The binder covers a mostly helical patch on a transcriptional regulator from Burkholderia multivorans. One side is the start of the target chain, where leucines and an isoleucine lie among small polar residues. The other runs along a later helix to a pair of lysines.

Target sequence: MDILTYLSIRNTPQADFAKALGVSQGLVCQWIKKRRPVAADRCVSIERVTGGAVGRRDLRPDDWHLIWPELAEPAKEGA

Starting binder, a 118-residue nanobody: EVQLVESGGGLVQPGGSLRLSCTASGMISRYNLMGWYRQAPGNQRELAATITGGGRAYYADSVKGRFTISRDKNTVYLQMNSLKPEDTAVYYCHLHLLSDSDELVNYWGQGTQVTVSS

Computed backbone of the complex, before any changes:
């Protein structure tokens, strides 16, 4: 799911989400508005903080396969 | 100022259908979700279904395959088929949006009663 949907369904305050990631609320808003791409290291942090609900593929839908080609082959993730 | 106008509740026999509608009056940010939460007596309010401005829908497990949420701009519809007695609840229209001051804000309808009884 995207970030806005996650915050809504989980009833998570925007400030708490920002604090958990060590970023400003302003950056979270830019991500929700898709005004800037989420950096690759932040994608991993968001995936961890959300328990996989907001995944790296959700955050980088256009280029995740270029950043994490291992995600395209599920058998490799088992290693 | 945003106001939610709900309609469509009522009494229906098990296996019946109802269609709920809700319109958000006023200007709303395009960064939003609209949907329905429900509350039975003695229970907490729970998500039934919600839909993004882009049309991606999310459902509670208890209603998947029976309820369909759809949206036309600021109006959201919930088609409820194969209704069961356990679907009896007050259904609240919900709008969650990112405001002009970049804060997430909740808006709630007054609720509409849905009763499924023989």

All structures and binding outcomes here come from computation rather than experiment. Numbering is sequential along each chain, not an antibody scheme.

At the start, the binder's L33 (CDR1) rests against target L4 and T5, while its L47 (framework), T50 and Y58 (CDR2) gather around target I9. In CDR3, H96 hydrogen-bonds to target S8 and L104 touches target L7. The binder's Y31, L98 and D102 converge on target K33, with D102 forming a salt bridge. Each design mutates the best binder so far, the incumbent, and is compared with it.

## Design 1: Y31D + T52S + E103D

This design ranks lower than the starting binder. In CDR1, D31 trades the tyrosine's packing against target K33 for a salt bridge to target K34. S52 loses a faint contact with target T5, and D103 still only grazes target Q14. An exposed charge pair may be poor compensation for an aromatic ring, though the mutations cannot be separated.

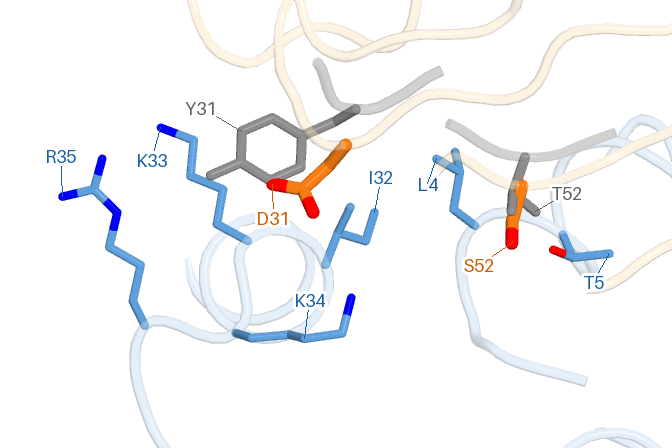
Y31D and T52S near target T5, K33 and K34, with old side chains gray, new ones orange and target residues blue. Throughout, dashed lines are the polar contacts of just the one model drawn; the text goes by what most predictions agree on, which may be fewer bonds.

## Design 2: Y31E + T50L + L98Q

The combination is computed to be strongly unfavorable, and yields no reliable pose. It replaces the binder's Y31 and L98, both lying against target K33, with polar residues, and enlarges T50 beside target I9. Lost packing or crowding could be responsible.

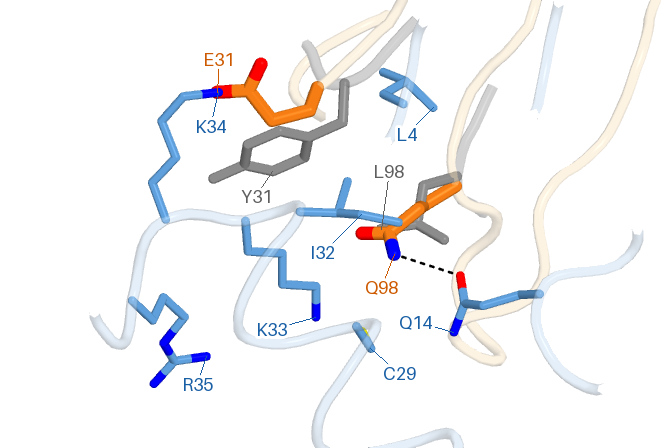
L98Q and Y31E with target Q14, C29, I32, K33 and K34.

## Design 3: T52E + D102E

This pair is predicted to be harmless, ranking about level with the incumbent, and is not kept. E52 hydrogen-bonds to target T5 and the backbone of D2, but brings its negative charge close to that aspartate. E102 retains the salt bridge to target K33 while losing a backbone hydrogen bond to target Q14. The binder's L104 also reaches target L4 and I32. Gains and costs may cancel.

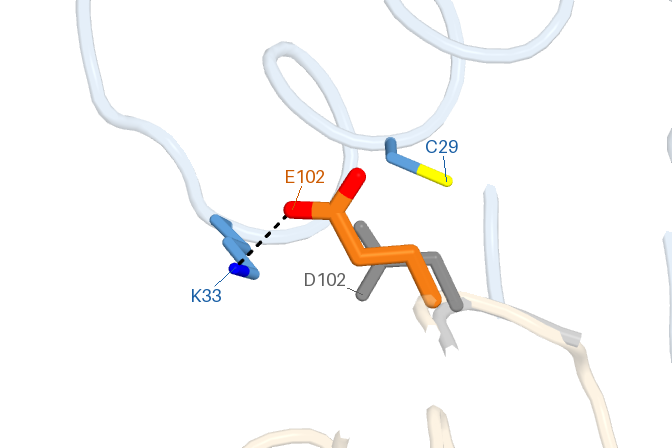
D102E beside target C29 and K33.

## Design 4: Y31Q + D102W

Binding is predicted to weaken sharply, and the complex cannot be modelled with confidence. Tryptophan cannot replace the binder's salt bridge to target K33, and glutamine removes the ring beside that same lysine. Either loss might matter, as might the bulk of W102.

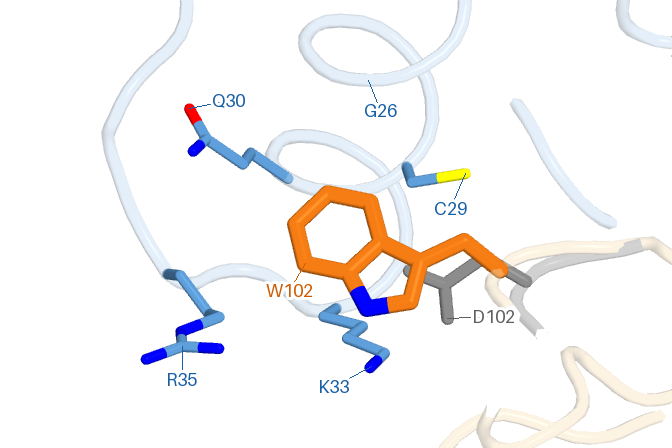
D102W among target G26, C29, Q30, K33 and R35.

## Design 5: L33T

On its own, L33T is predicted to be harmful. The threonine keeps the leucine's contacts with target L4 and T5 and adds a hydrogen bond to target S8, whose backbone also bonds to the binder's Y37. However, the binder's Y58 leaves target I9, and D102 loses its bond to target Q14. A polar group beside L4 may fit poorly enough to shift the interface.

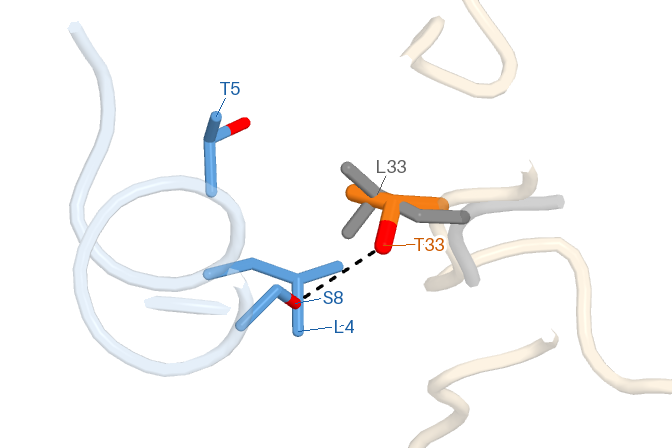
L33T next to target L4, T5 and S8.

## Design 6: Y31E + L33F + L104F

These mutations rank far lower, with no dependable pose. The two binder leucines had fitted against target L4, T5 and L7, where rigid rings may be too bulky. The simultaneous loss of Y31 from target K33 leaves the cause open.

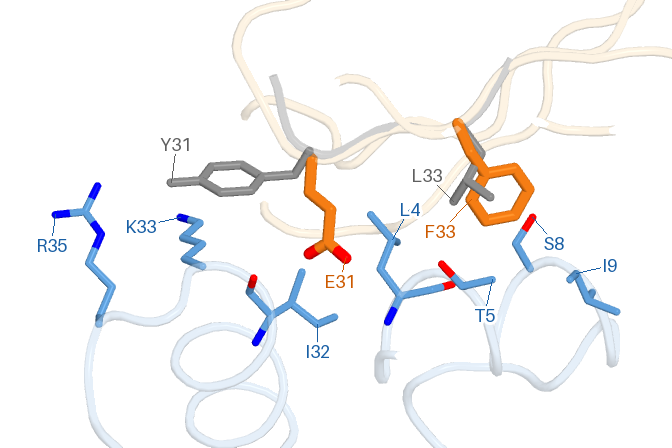
L33F and Y31E laid onto the incumbent's pose, near target L4, T5, S8, I32 and K33.

## Design 7: L98D

This single CDR3 mutation is computed to be highly unfavorable. The leucine lay against target K33, and with aspartate no convincing pose emerges. An acid near a lysine sounds attractive, but much of lysine's side chain is hydrocarbon, and target C29 and I32 are nearby. Shielding a carboxylate from water there probably costs too much.

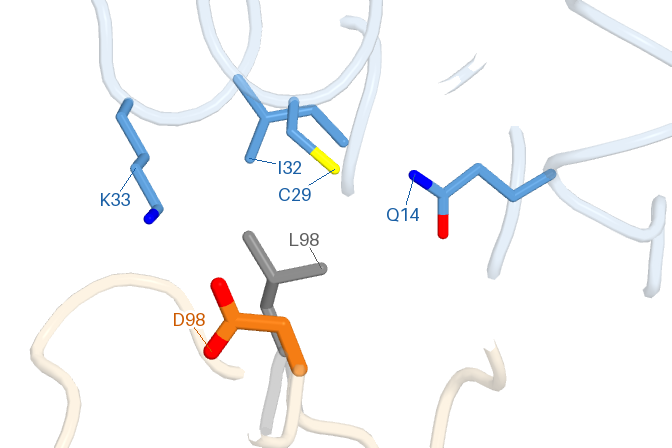
L98D laid onto the incumbent's pose, with target Q14, C29, I32 and K33.

## Design 8: L98H

L98H ranks higher and becomes the incumbent. Where leucine touched only target K33, histidine also lies against C29 and I32 and hydrogen-bonds to Q14. Nearby, the binder's Y31 extends to target I32 and K34, and H96 reaches target L4. Histidine seems to suit this mixed site because its ring offers both a flat packing face and polar nitrogens, usually without a charge.

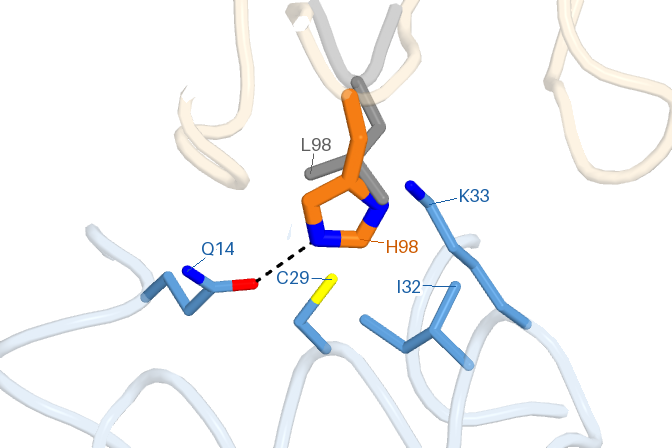
L98H among target Q14, C29, I32 and K33.

## Design 9: L104F

Phenylalanine here is predicted to weaken binding greatly. In the incumbent, this CDR3 leucine sits against target L4 and Q14, and the mutant has no trustworthy pose. Both side chains are hydrophobic, so size or shape is the likely problem. This could also have contributed to design 6.

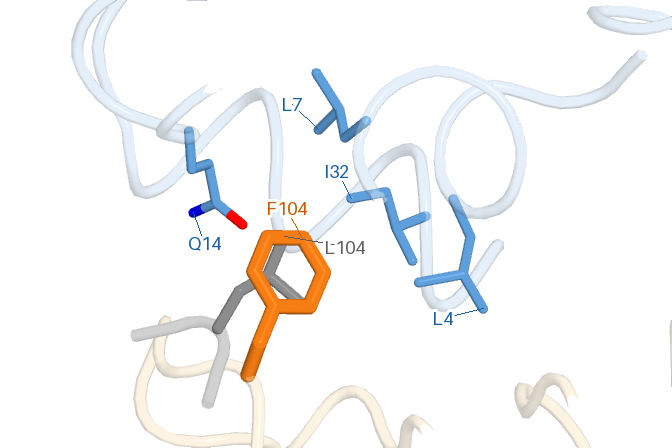
L104F with target L4, L7, Q14 and I32.

## Design 10: T50S + R56K + H98E

The trio ranks far below the incumbent, and its placement on the target is uncertain. It trims the binder's T50 beside target I9, alters R56, which in the incumbent forms a salt bridge with target D58, and replaces the H98 ring with an acid. The last change echoes L98D, making it a suspect without isolating it.

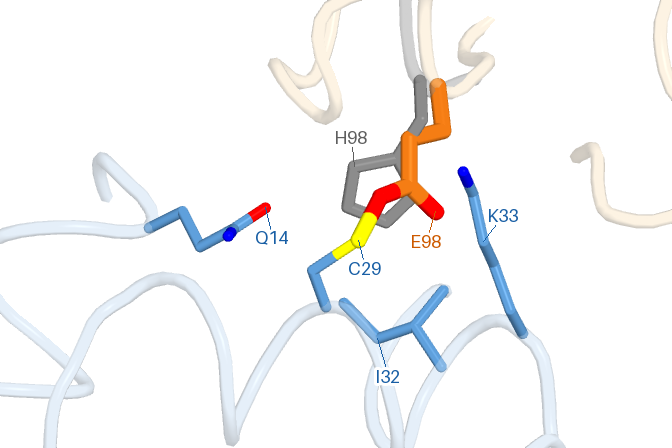
H98E near target Q14, C29, I32 and K33.

## Design 11: Y31N + L97V + H98L

Together these are predicted to be very harmful. N31 keeps target I32 but lets go of K33 and K34. The restored L98 touches target C29 and K33, without histidine's reach to Q14 and I32, while binder position 97 has no steady contact either way. The binder's R56 salt bridge and D102 backbone bond also disappear. Removing both rings plausibly loosens the whole fit.

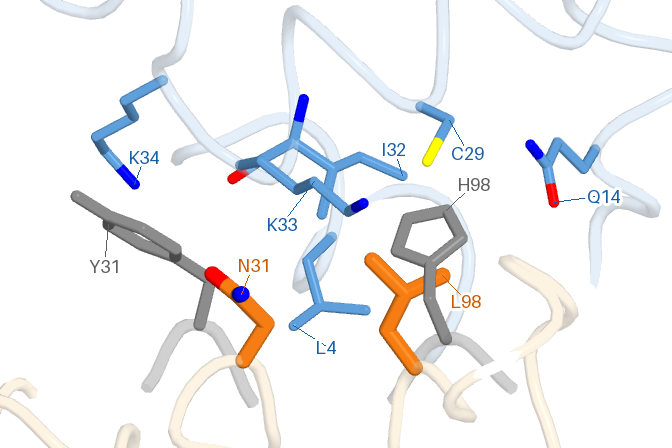
H98L and Y31N with target Q14, C29, I32, K33 and K34.

## Design 12: R56L + Y58T

This CDR2 pair is computed to be strongly unfavorable, leaving no credible pose. Leucine cannot form the salt bridge to target D58, and threonine is probably too short to span target M1, T5 and I9 as the binder's Y58 did.

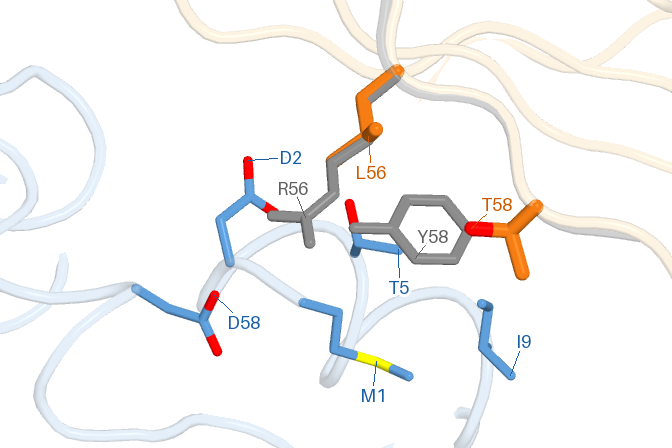
Y58T and R56L laid onto the incumbent's pose, with target M1, D2, T5, I9 and D58.

## Design 13: R56I + E103Y

The design ranks much lower. I56 gives up the salt bridge to target D58 and finds no lasting partner, while Y103 merely brushes target Q14, as the glutamate did. The lost bridge may contribute, but the contacts do not clearly explain so large a drop.

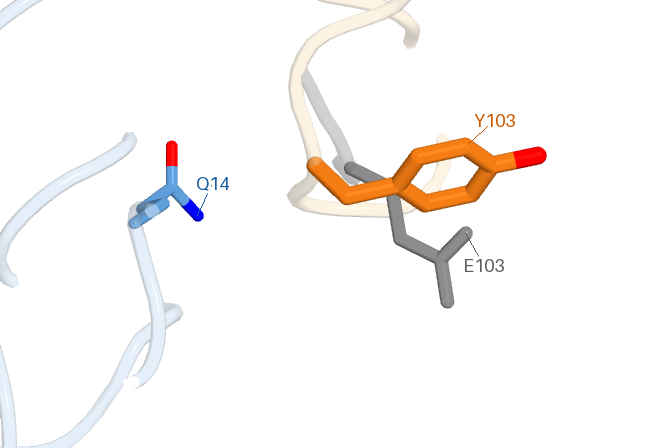
E103Y beside target Q14.

## Design 14: A57P + H96F

These mutations are predicted to strengthen binding, and both carry forward. F96 gives up histidine's hydrogen bond to target S8 but still touches L4 and S8, and now L7 too. The binder's Y31 gains a hydrogen bond to the backbone of target K33, while T50 loses target I9. A nonpolar ring plausibly suits the target's leucines, although P57, which makes no steady contact, could help by stiffening CDR2.

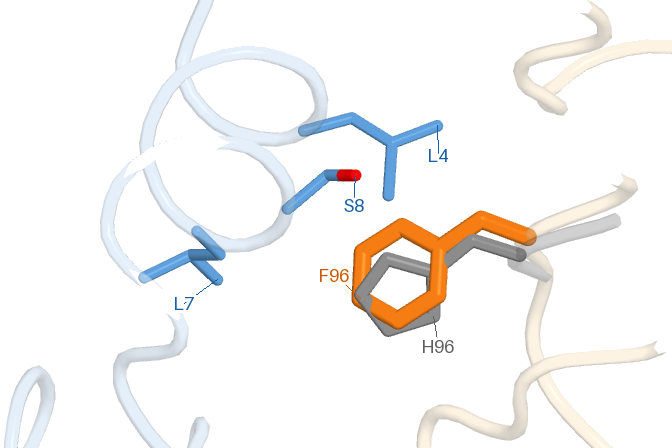
H96F against target L4, L7 and S8.

## Design 15: Y31F

Removing this hydroxyl is predicted to be harmless but no improvement, so tyrosine stays. F31 loses the hydrogen bond to the backbone of target K33 and keeps the packing against K33 and K34. The ring appears to be the useful part, consistent with the lower ranking of every design that put a nonaromatic residue here.

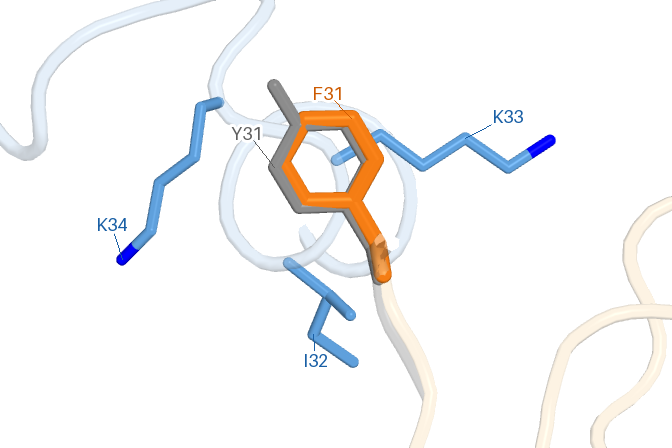
Y31F beside target I32, K33 and K34.

## Design 16: L33Q + D102Q

Predicted binding weakens severely, and no pose is well supported. Q33 puts a polar amide where leucine met target L4 and T5, and Q102 removes the charge that paired with target K33. Both changes resemble earlier unfavorable ones, so neither can take sole blame.

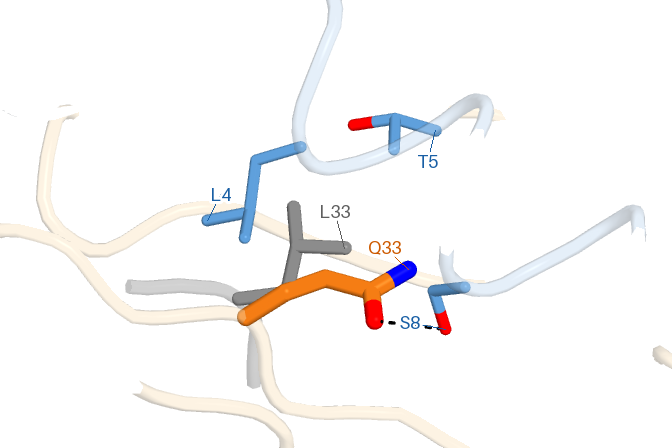
L33Q near target L4, T5 and S8.

## Design 17: L33V + T52N + S99D

This set ranks higher and becomes the incumbent. V33 preserves the contacts with target L4 and T5, offering roughly threonine's shape without its hydroxyl. N52 turns a glancing contact into a hydrogen bond with target D2, without the charge repulsion of E52. Binder position 99 has no steady contact before or after. The new bond is a plausible source of the gain, but no mutation is tested alone.

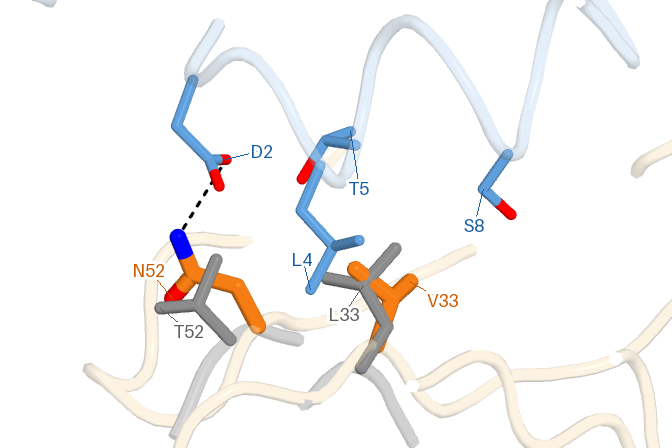
L33V and T52N with target D2, L4, T5 and S8.

## What the target wants

Design 17 is the overall best, carrying L33V + T52N + A57P + H96F + L98H + S99D. It ranks far higher than the starting binder, and its interface is predicted with confidence.

Its sequence: EVQLVESGGGLVQPGGSLRLSCTASGMISRYNVMGWYRQAPGNQRELAATINGGGRPYYADSVKGRFTISRDKNTVYLQMNSLKPEDTAVYYCHLFLHDDSDELVNYWGQGTQVTVSS

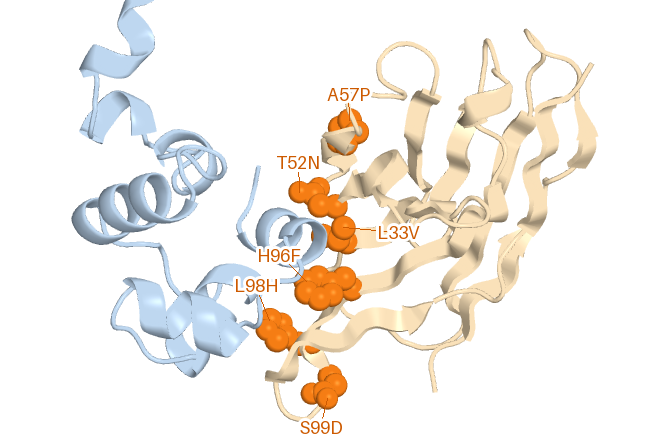
The final complex, with the target pale blue, the binder pale orange and side chains that differ from the start as orange spheres.

Along the target's first helix, the predictions favor fitted nonpolar side chains: binder V33 against L4 and T5, F96 against L4, L7 and S8, and L104 against L4 and L7. The binder's L47 and Y58 cover target I9, and a neutral hydrogen-bond donor at binder position 52 appears to suit target D2.

Around target K33, they favor an aromatic ring at binder position 31, an acid at 102 and histidine at 98, where it also reaches target Q14, C29 and I32. L98H is the only improvement traced to a single mutation.

The predictions argue against an acid at binder position 98, phenylalanine at 104 and threonine at 33. Less directly, they discourage losing the rings at 31 and 58, the charge at 102 or the arginine at 56, although that arginine's salt bridge is not among the final contacts. On this surface, an extra hydrogen bond or charge pair seems to help only when the surrounding packing survives.